Mutations in a minibinder against cerato-platanin from Polyporales

Target sequence: MHFSIGLRTAALLAALPASLAAQYHLSVSYDSVYDNYDSSVNTVACSSKLRSMGFDTLGSIPTFPNIGGAMLVSKSGSDNCGTCWKLEYNNRTVAVLVIDSTDDGFNISKDAYIKLDSMSTGRLEASATEVSVSDCGL

Starting binder sequence: ESRREVRERRLRELAALLAEVERLVAELERSGAPPGDLQQAKNQESQLRRKYRGFRDGDDDGDDALEYGRNLVPRMRKTIADLRRELAA

Folding the sequences together gives this model.
Amino acid sequence: MHFSIGLRTAALLAALPASLAAQYHLSVSYDSVYDNYDSSVNTVACSSKLRSMGFDTLGSIPTFPNIGGAMLVSKSGSDNCGTCWKLEYNNRTVAVLVIDSTDDGFNISKDAYIKLDSMSTGRLEASATEVSVSDCGL
Amino acid sequence: ESRREVRERRLRELAALLAEVERLVAELERSGAPPGDLQQAKNQESQLRRKYRGFRDGDDDGDDALEYGRNLVPRMRKTIADLRRELAA
């Protein structure tokens, strides 16, 4: 008479943590037009999304001036409008709300850029990871 | 009726703004602007060019392109004037 049940199941495989969000390595530049508190949201590609959230100036955005354009925004109305991204360079980080399009990487306010590095080159390579919109004050 | 005429007028304005920005970037480079300032100006030129293409191709209504270009040109002219003043001092 035998009943050998010695198989431990790996059925307790934990779900992978949310920290597996895609990480990109891309350029970051700055543009001081994003530092203009009174500027209309009509100056940026994501204007429709921003108005639907109740914002009519860049300064009305809760995380202002941590805002910018991203290459992920292909046109007005992109699903990437209003997403929040953590940029990291040399152990410095800034979370920025995507409000505009740009040709390459991220193009962010001057005040947000200086949280990562000096403006001596005007372009740096950073890692970028999408994060919760609550990290952009939403 | 004038929707097409408005679009053509806006497109002409935007093309003119882009041409002026291209000229101002070249002037900034000849004036010996610091590398960071020159890089920002090149990014701004690229940004305006992309907004122009988006409007030209019917992907956008052109409001963001026009506001961006109209604000950018005077800012770049001021930057060049300030740089020249510094070099003359």
């Amino acid at each position: 008479m035998h009943f050998s049940i010695g198989l431990r199941t790996a059925a307790l495989l934990a779900a992978l943590p949310a920290s597996l969000a895609a990480q990109y390595h891309l350029s970051v530049s700055y543009d001081s037009v994003y530092d203009n508190y009174d500027s209309s949201v009509n100056t940026v590609a994501c204007s429709s999304k921003l108005r639907s959230m109740g914002f009519d100036t860049l300064g009305s955005i809760p995380t202002f001036p941590n805002i910018g354009g991203a290459m992920l925004v292909s046109k007005s109305g992109s699903d990437n409008c209003g997403t929040c991204w953590k940029l990291e360079y040399n152990n410095r980080t800034v979370a920025v709300l995507v409000i505009d399009s740009t040709d390459d990487g991220f193009n962010i306010s001057k005040d947000a850029y200086i949280k990562l590095d000096s403006m001596s080159t005007g372009r740096l390579e950073a890692s970028a990871t999408e994060v919760s919109v609550s990290d952009c004050g939403l | 009726e004038s929707r097409r005429e408005v679009r053509e007028r806006r497109l002409r304005e935007l093309a003119a703004l882009l041409a002026e920005v291209e000229r101002l970037v070249a002037e900034l480079e000849r004036s010996g602007a610091p590398p960071g300032d020159l890089q920002q100006a090149k990014n701004q030129e690229s940004q305006l060019r992309r907004k122009y293409r988006g409007f030209r191709d019917g992907d956008d209504d052109g409001d963001d392109a026009l506001e961006y270009g109209r604000n950018l040109v005077p800012r770049m002219r001021k930057t060049i004037a300030d740089l020249r003043r510094e070099l003359a001092a």

Every structure and binding effect described here is a computed prediction, not a measurement.

1. Q: The starting binder is the first template, the best design so far. What does K78R in its helix 3 do? A: The mutation is predicted to be neutral, so the template stays. Neither lysine nor arginine makes a lasting target contact here, which probably explains why they are interchangeable.

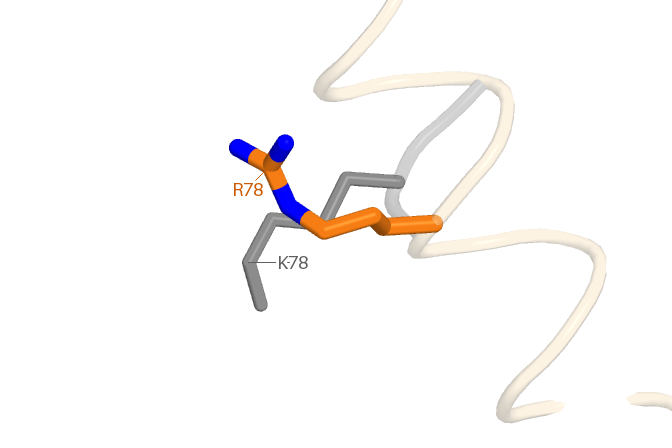
K78R, with the old side chain gray and the new one orange; target residues, otherwise blue, are too distant to appear. Each close-up shows one of several predicted models, with close polar atoms joined by dashes; the text counts only contacts that most of the models share.

2. Q: How does G36D in helix 2 fare? A: It is predicted to be tolerated, without benefit, and is not kept. The backbone hydrogen bond to target Tyr30 survives, and aspartate adds contact with Met119 and a bond to the Ser120 backbone. Binder Gln40 and Asn43 lose some bonds, perhaps offsetting the gains.

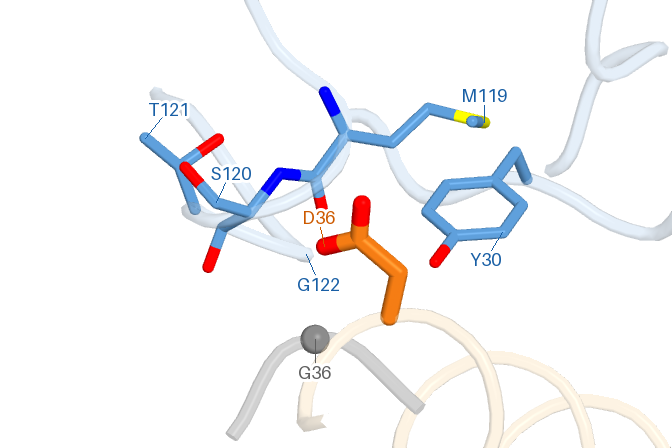
G36D beside target Tyr30, Met119 and Ser120.

3. Q: What follows from V6R in helix 1? A: The prediction is a harmless change that leaves the template in place. Neither residue has a stable target partner. A few contacts fade elsewhere, including that of binder Gln39 with target Gly122, at no apparent cost.

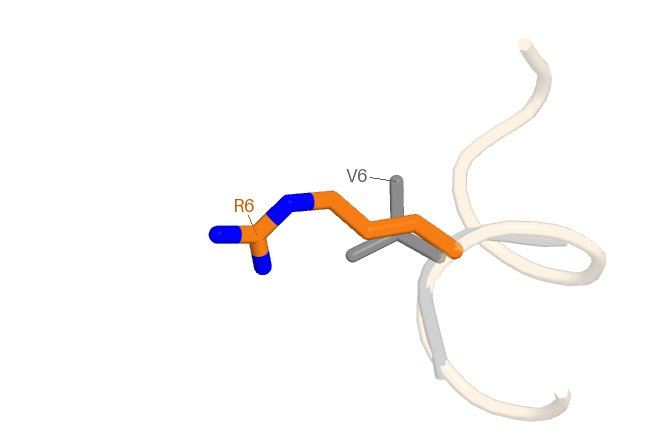
V6R, with the old binder overlaid on the new pose and no target residue near enough to draw.

4. Q: What is the effect of G36S in helix 2? A: Serine is predicted to be tolerated, and the template keeps glycine. The backbone still bonds to target Tyr30, while serine also touches Thr121. A main-chain bond needs no particular side chain, which may be why glycine, aspartate and serine perform alike.

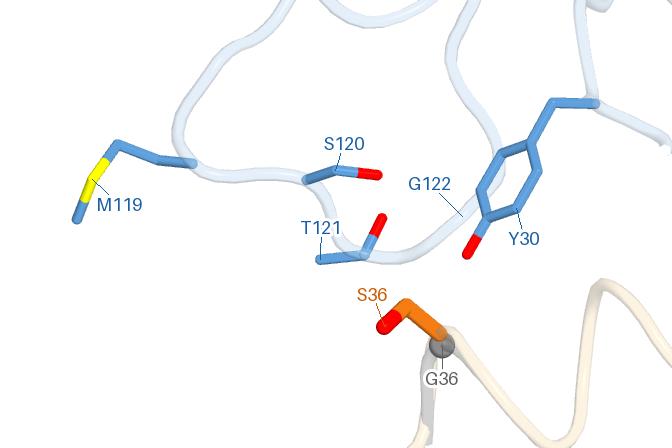
G36S beside target Tyr30 and Thr121.

5. Q: What happens with Q40K in helix 2? A: This mutation is predicted to be harmful and is dropped. Glutamine rests against target Tyr30 and hydrogen-bonds to the Ser32 backbone, whereas the mutant cannot be placed reliably on the target. A long, charged lysine may be a poor substitute for that neutral amide.

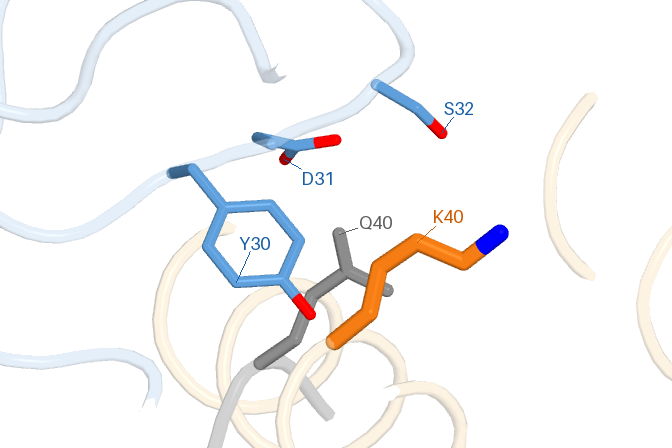
Q40K with target Tyr30, Asp31 and Ser32.

6. Q: How does K51E in helix 2 compare with the template? A: A damaging effect is predicted, so lysine stays. It forms a salt bridge with target Asp100, and the mutant has no dependable bound arrangement. Glutamate probably turns that attraction into repulsion.

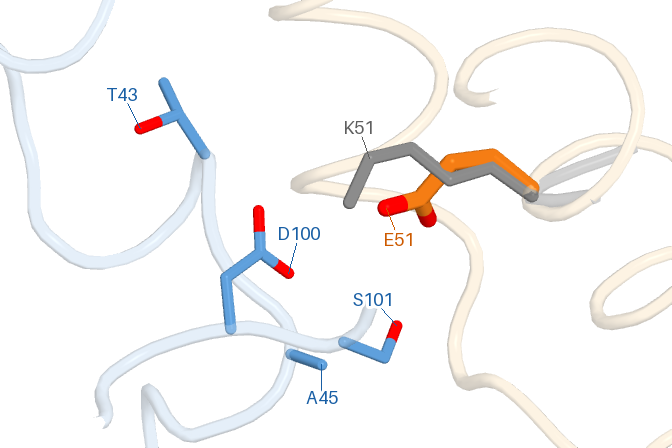
The K51E mutant overlaid on the earlier pose, near target Thr43, Ala45, Asp100 and Ser101.

7. Q: What does Y68E in helix 3 do? A: It is predicted to be harmful and is discarded. Tyrosine hydrogen-bonds to target Asp31 and lies against Val33; with glutamate, the binder's placement is uncertain. Likely causes are the lost aromatic surface and a new negative charge near Asp31.

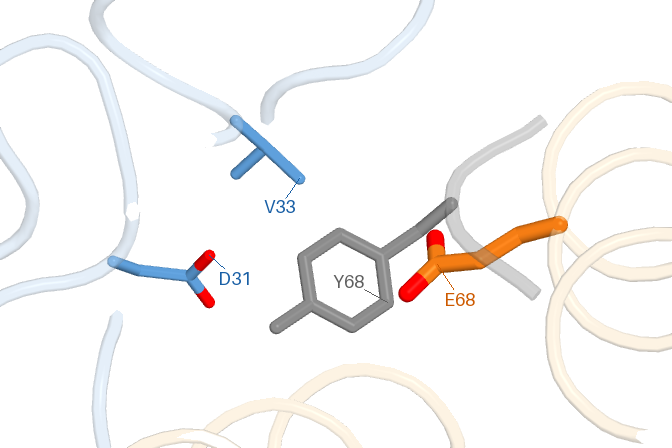
Y68E with target Asp31 and Val33.

8. Q: What follows from D64N in helix 3? A: The mutation is predicted to be advantageous, and this mutant becomes the template. Aspartate touches target Val44 but sits near the likewise negative Asp100. Asparagine, similar in size, hydrogen-bonds to the target backbone at Asn42, Thr43 and Val44. Removing repulsion while adding a hydrogen-bond donor plausibly explains the gain.

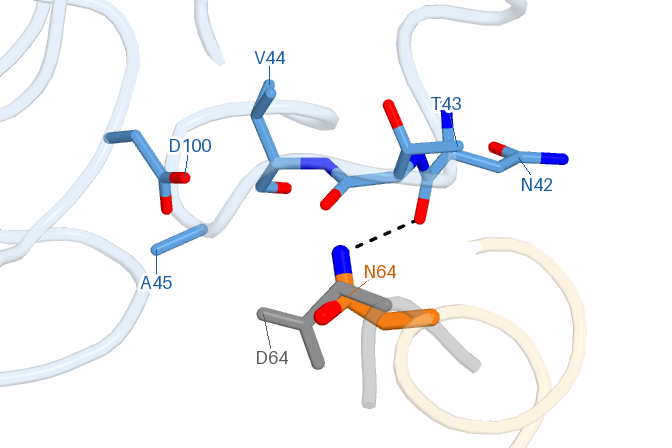
D64N with target Asn42, Thr43, Val44 and Asp100.

9. Q: How does R50K in helix 2 fare? A: It is predicted to be strongly advantageous and joins D64N in the template. Arginine hydrogen-bonds to target Ser101 and forms a salt bridge with Asp103; lysine keeps the bridge and lies along Ser101, Thr102 and Asp103. Binder Gln47 gains a bond to Thr102 and binder Arg53 a bridge to Asp103, though binder Ser46 loses its bond there. The slimmer side chain may let its neighbours settle better.

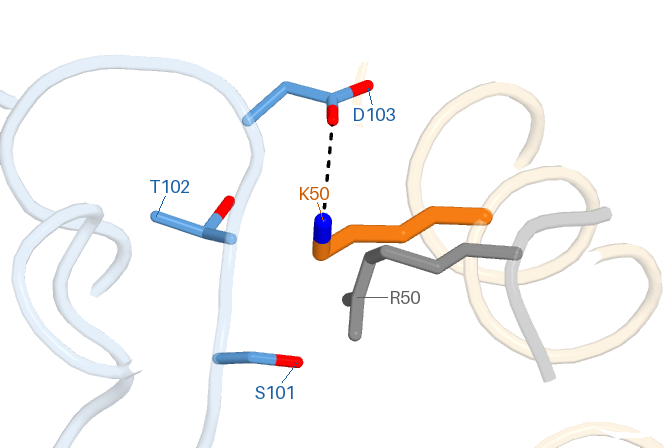
R50K with target Ser101, Thr102 and Asp103.

10. Q: What is the effect of Q40W in helix 2? A: Tryptophan is predicted to be severely damaging and is rejected. The template's glutamine touches target Tyr30 and Asp31 and bonds to both the backbone and side chain of Ser32. The mutant finds no convincing fit, suggesting that a bulky ring cannot stand in for the amide.

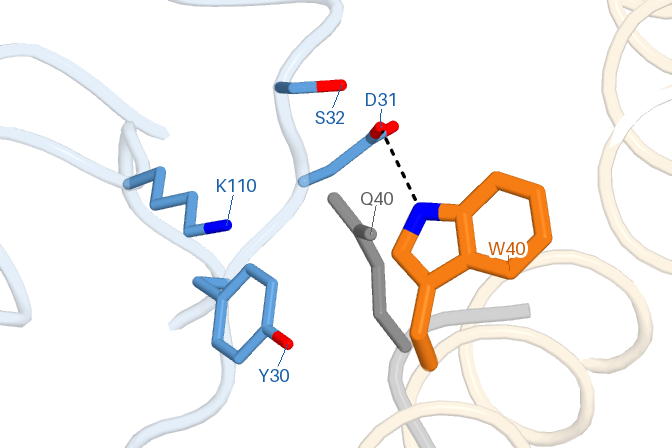
Q40W with target Tyr30, Asp31, Ser32 and Lys110.

11. Q: What happens with Q40N at the same position? A: A helpful effect is predicted, and the template takes on Q40N. Asparagine gives up contact with target Asp31 but retains the Tyr30 contact and the Ser32 bonds. Binder Gln39 and Asn43 now also engage Tyr30, and binder Asp60 bonds to target Ser76, although binder Lys50 loses its salt bridge. The shorter amide may seat the helix more snugly while preserving chemistry that lysine and tryptophan lack.

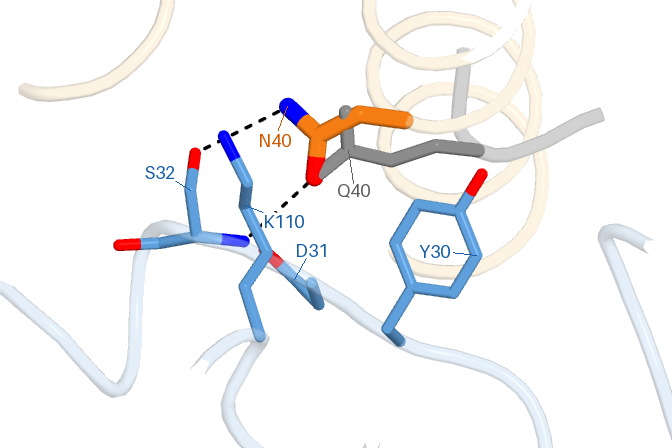
Q40N with target Tyr30, Asp31, Ser32 and Lys110.

12. Q: What does N43Y in helix 2 do? A: It is predicted to be very harmful, so asparagine remains. That residue hydrogen-bonds to the backbone of target Tyr30, and no trustworthy complex emerges with tyrosine. The ring is probably too large for so close an approach to the main chain.

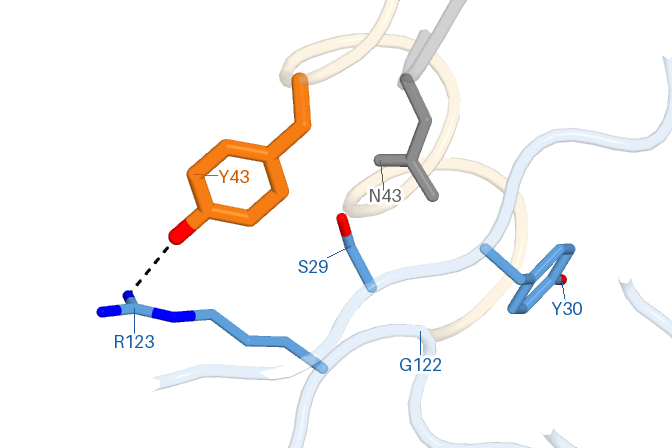
N43Y with target Ser29, Tyr30, Gly122 and Arg123.

13. Q: How does E67A in helix 3 compare with the template? A: Alanine is predicted to be harmless but no better, and is not adopted. It touches target Asn42 and Thr43 just as glutamate does, so the acidic group appears dispensable.

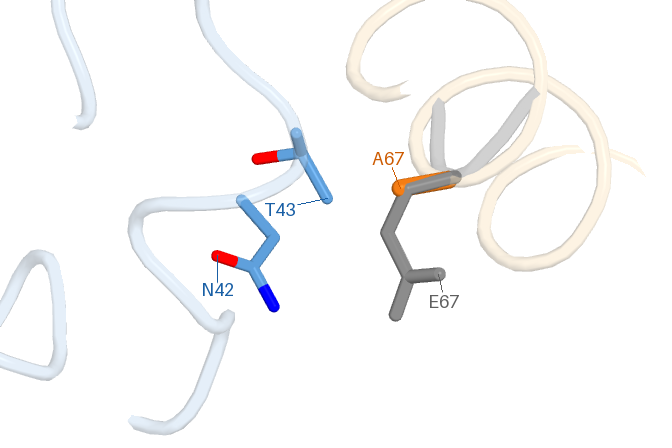
E67A with target Asn42 and Thr43.

14. Q: What follows from Q47A in helix 2? A: The prediction is a highly damaging change, and glutamine stays. It hydrogen-bonds to target Tyr34, Asp100, Thr102 and the Ser101 backbone, whereas alanine only grazes target Asp31 and Asn107. A methyl group cannot sustain that polar network, which probably accounts for the loss.

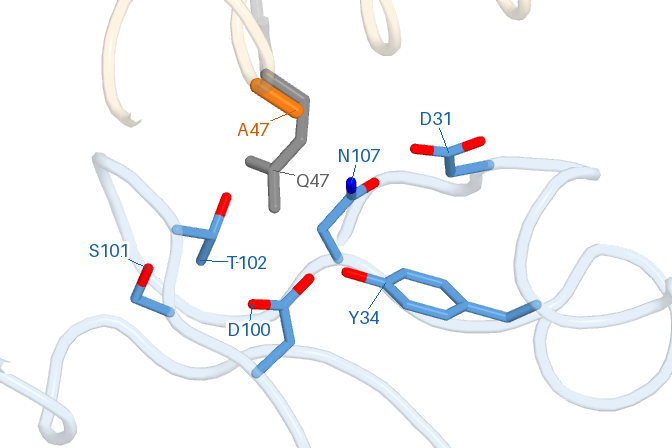
Q47A with target Asp31, Tyr34, Asp100, Ser101, Thr102 and Asn107.

15. Q: How does E67T in helix 3 fare? A: It is predicted to be tolerated, leaving the template unchanged. Threonine preserves the contacts with target Asn42 and Thr43, and binder Tyr68 also reaches Thr43, to no clear benefit. This spot seems indifferent to whether the side chain is acidic, small or polar.

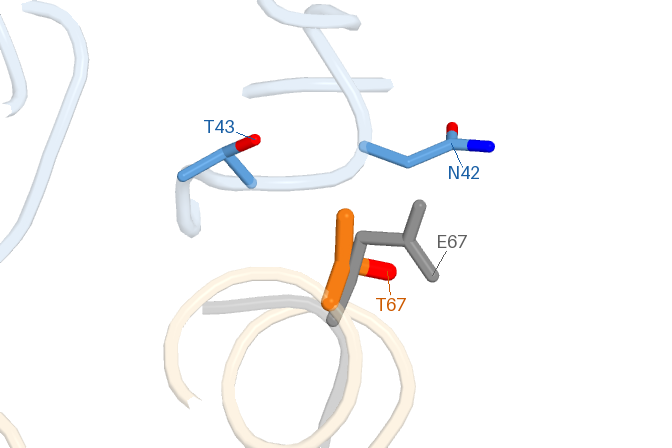
E67T with target Asn42 and Thr43.

16. Q: What is the effect of R75Q in helix 3? A: A neutral result is predicted, and the mutation is not carried forward. Arginine rests on target Asn36, while glutamine merely brushes Val33 and Asn36. That contact presumably contributes little.

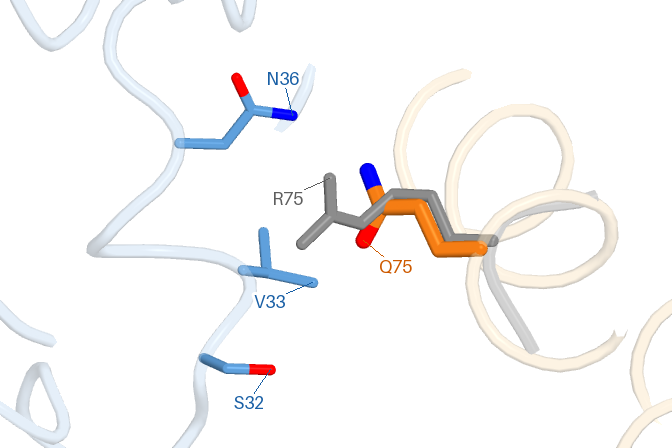
R75Q with target Ser32, Val33 and Asn36.

17. Q: What happens with K50S in helix 2? A: Serine is predicted to be tolerated without gain, so the template keeps lysine. Contact along target Ser101, Thr102 and Asp103 narrows to Asp103, with which serine forms a hydrogen bond. Positive charge seems unnecessary in this template, and the benefit of R50K may have come mainly from removing arginine.

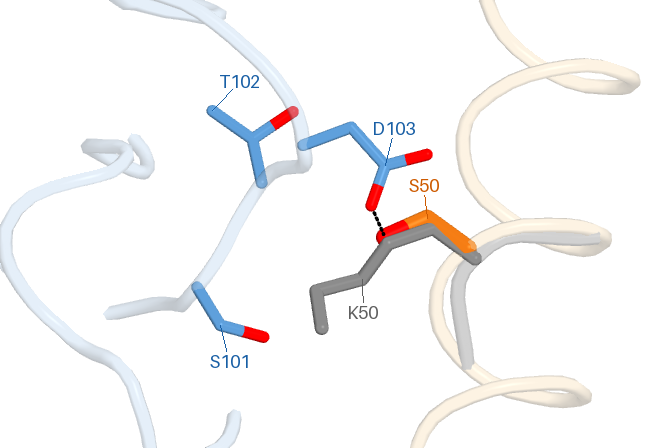
K50S with target Ser101, Thr102 and Asp103.

The best design carries Q40N, R50K and D64N, a combination predicted to be strongly advantageous over the start, with a confidently modelled interface.

Final binder sequence: ESRREVRERRLRELAALLAEVERLVAELERSGAPPGDLQNAKNQESQLRKKYRGFRDGDDDGDNALEYGRNLVPRMRKTIADLRRELAA

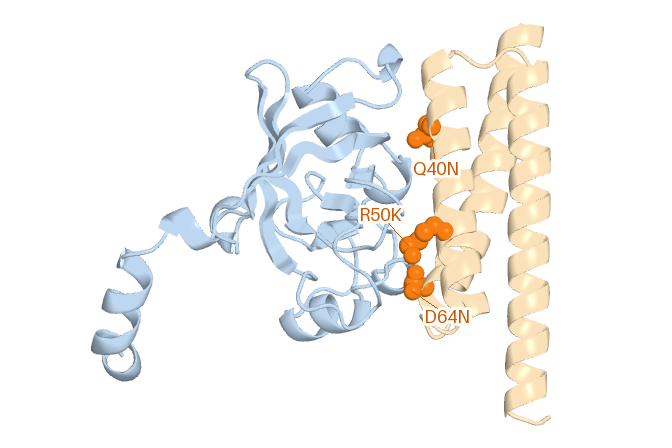
The whole final complex, with the target pale blue, the binder pale orange and the side chains changed by Q40N, R50K and D64N as orange spheres.

The predictions favor a binder whose helices 2 and 3 offer this target neutral amides of suitable length. On helix 2, Asn40 and Asn43 meet the target's Tyr30 to Ser32 stretch, and Gln47 bonds to target Tyr34 and the Asp100 to Thr102 loop. On helix 3, Asn64 lies against target Thr43, Val44 and Ala45 in the final complex. The predictions also favor a positive Lys51 facing target Asp100, an aromatic hydrogen-bond donor like Tyr68 by target Asp31 and Val33, and lysine or serine rather than arginine at binder position 50.

Binder positions 6, 36, 67, 75 and 78 accept the substitutions tried. The predictions argue against acidic residues at 51, 64 and 68, large rings at 40 and 43, lysine at 40, and trimming Gln47 to alanine.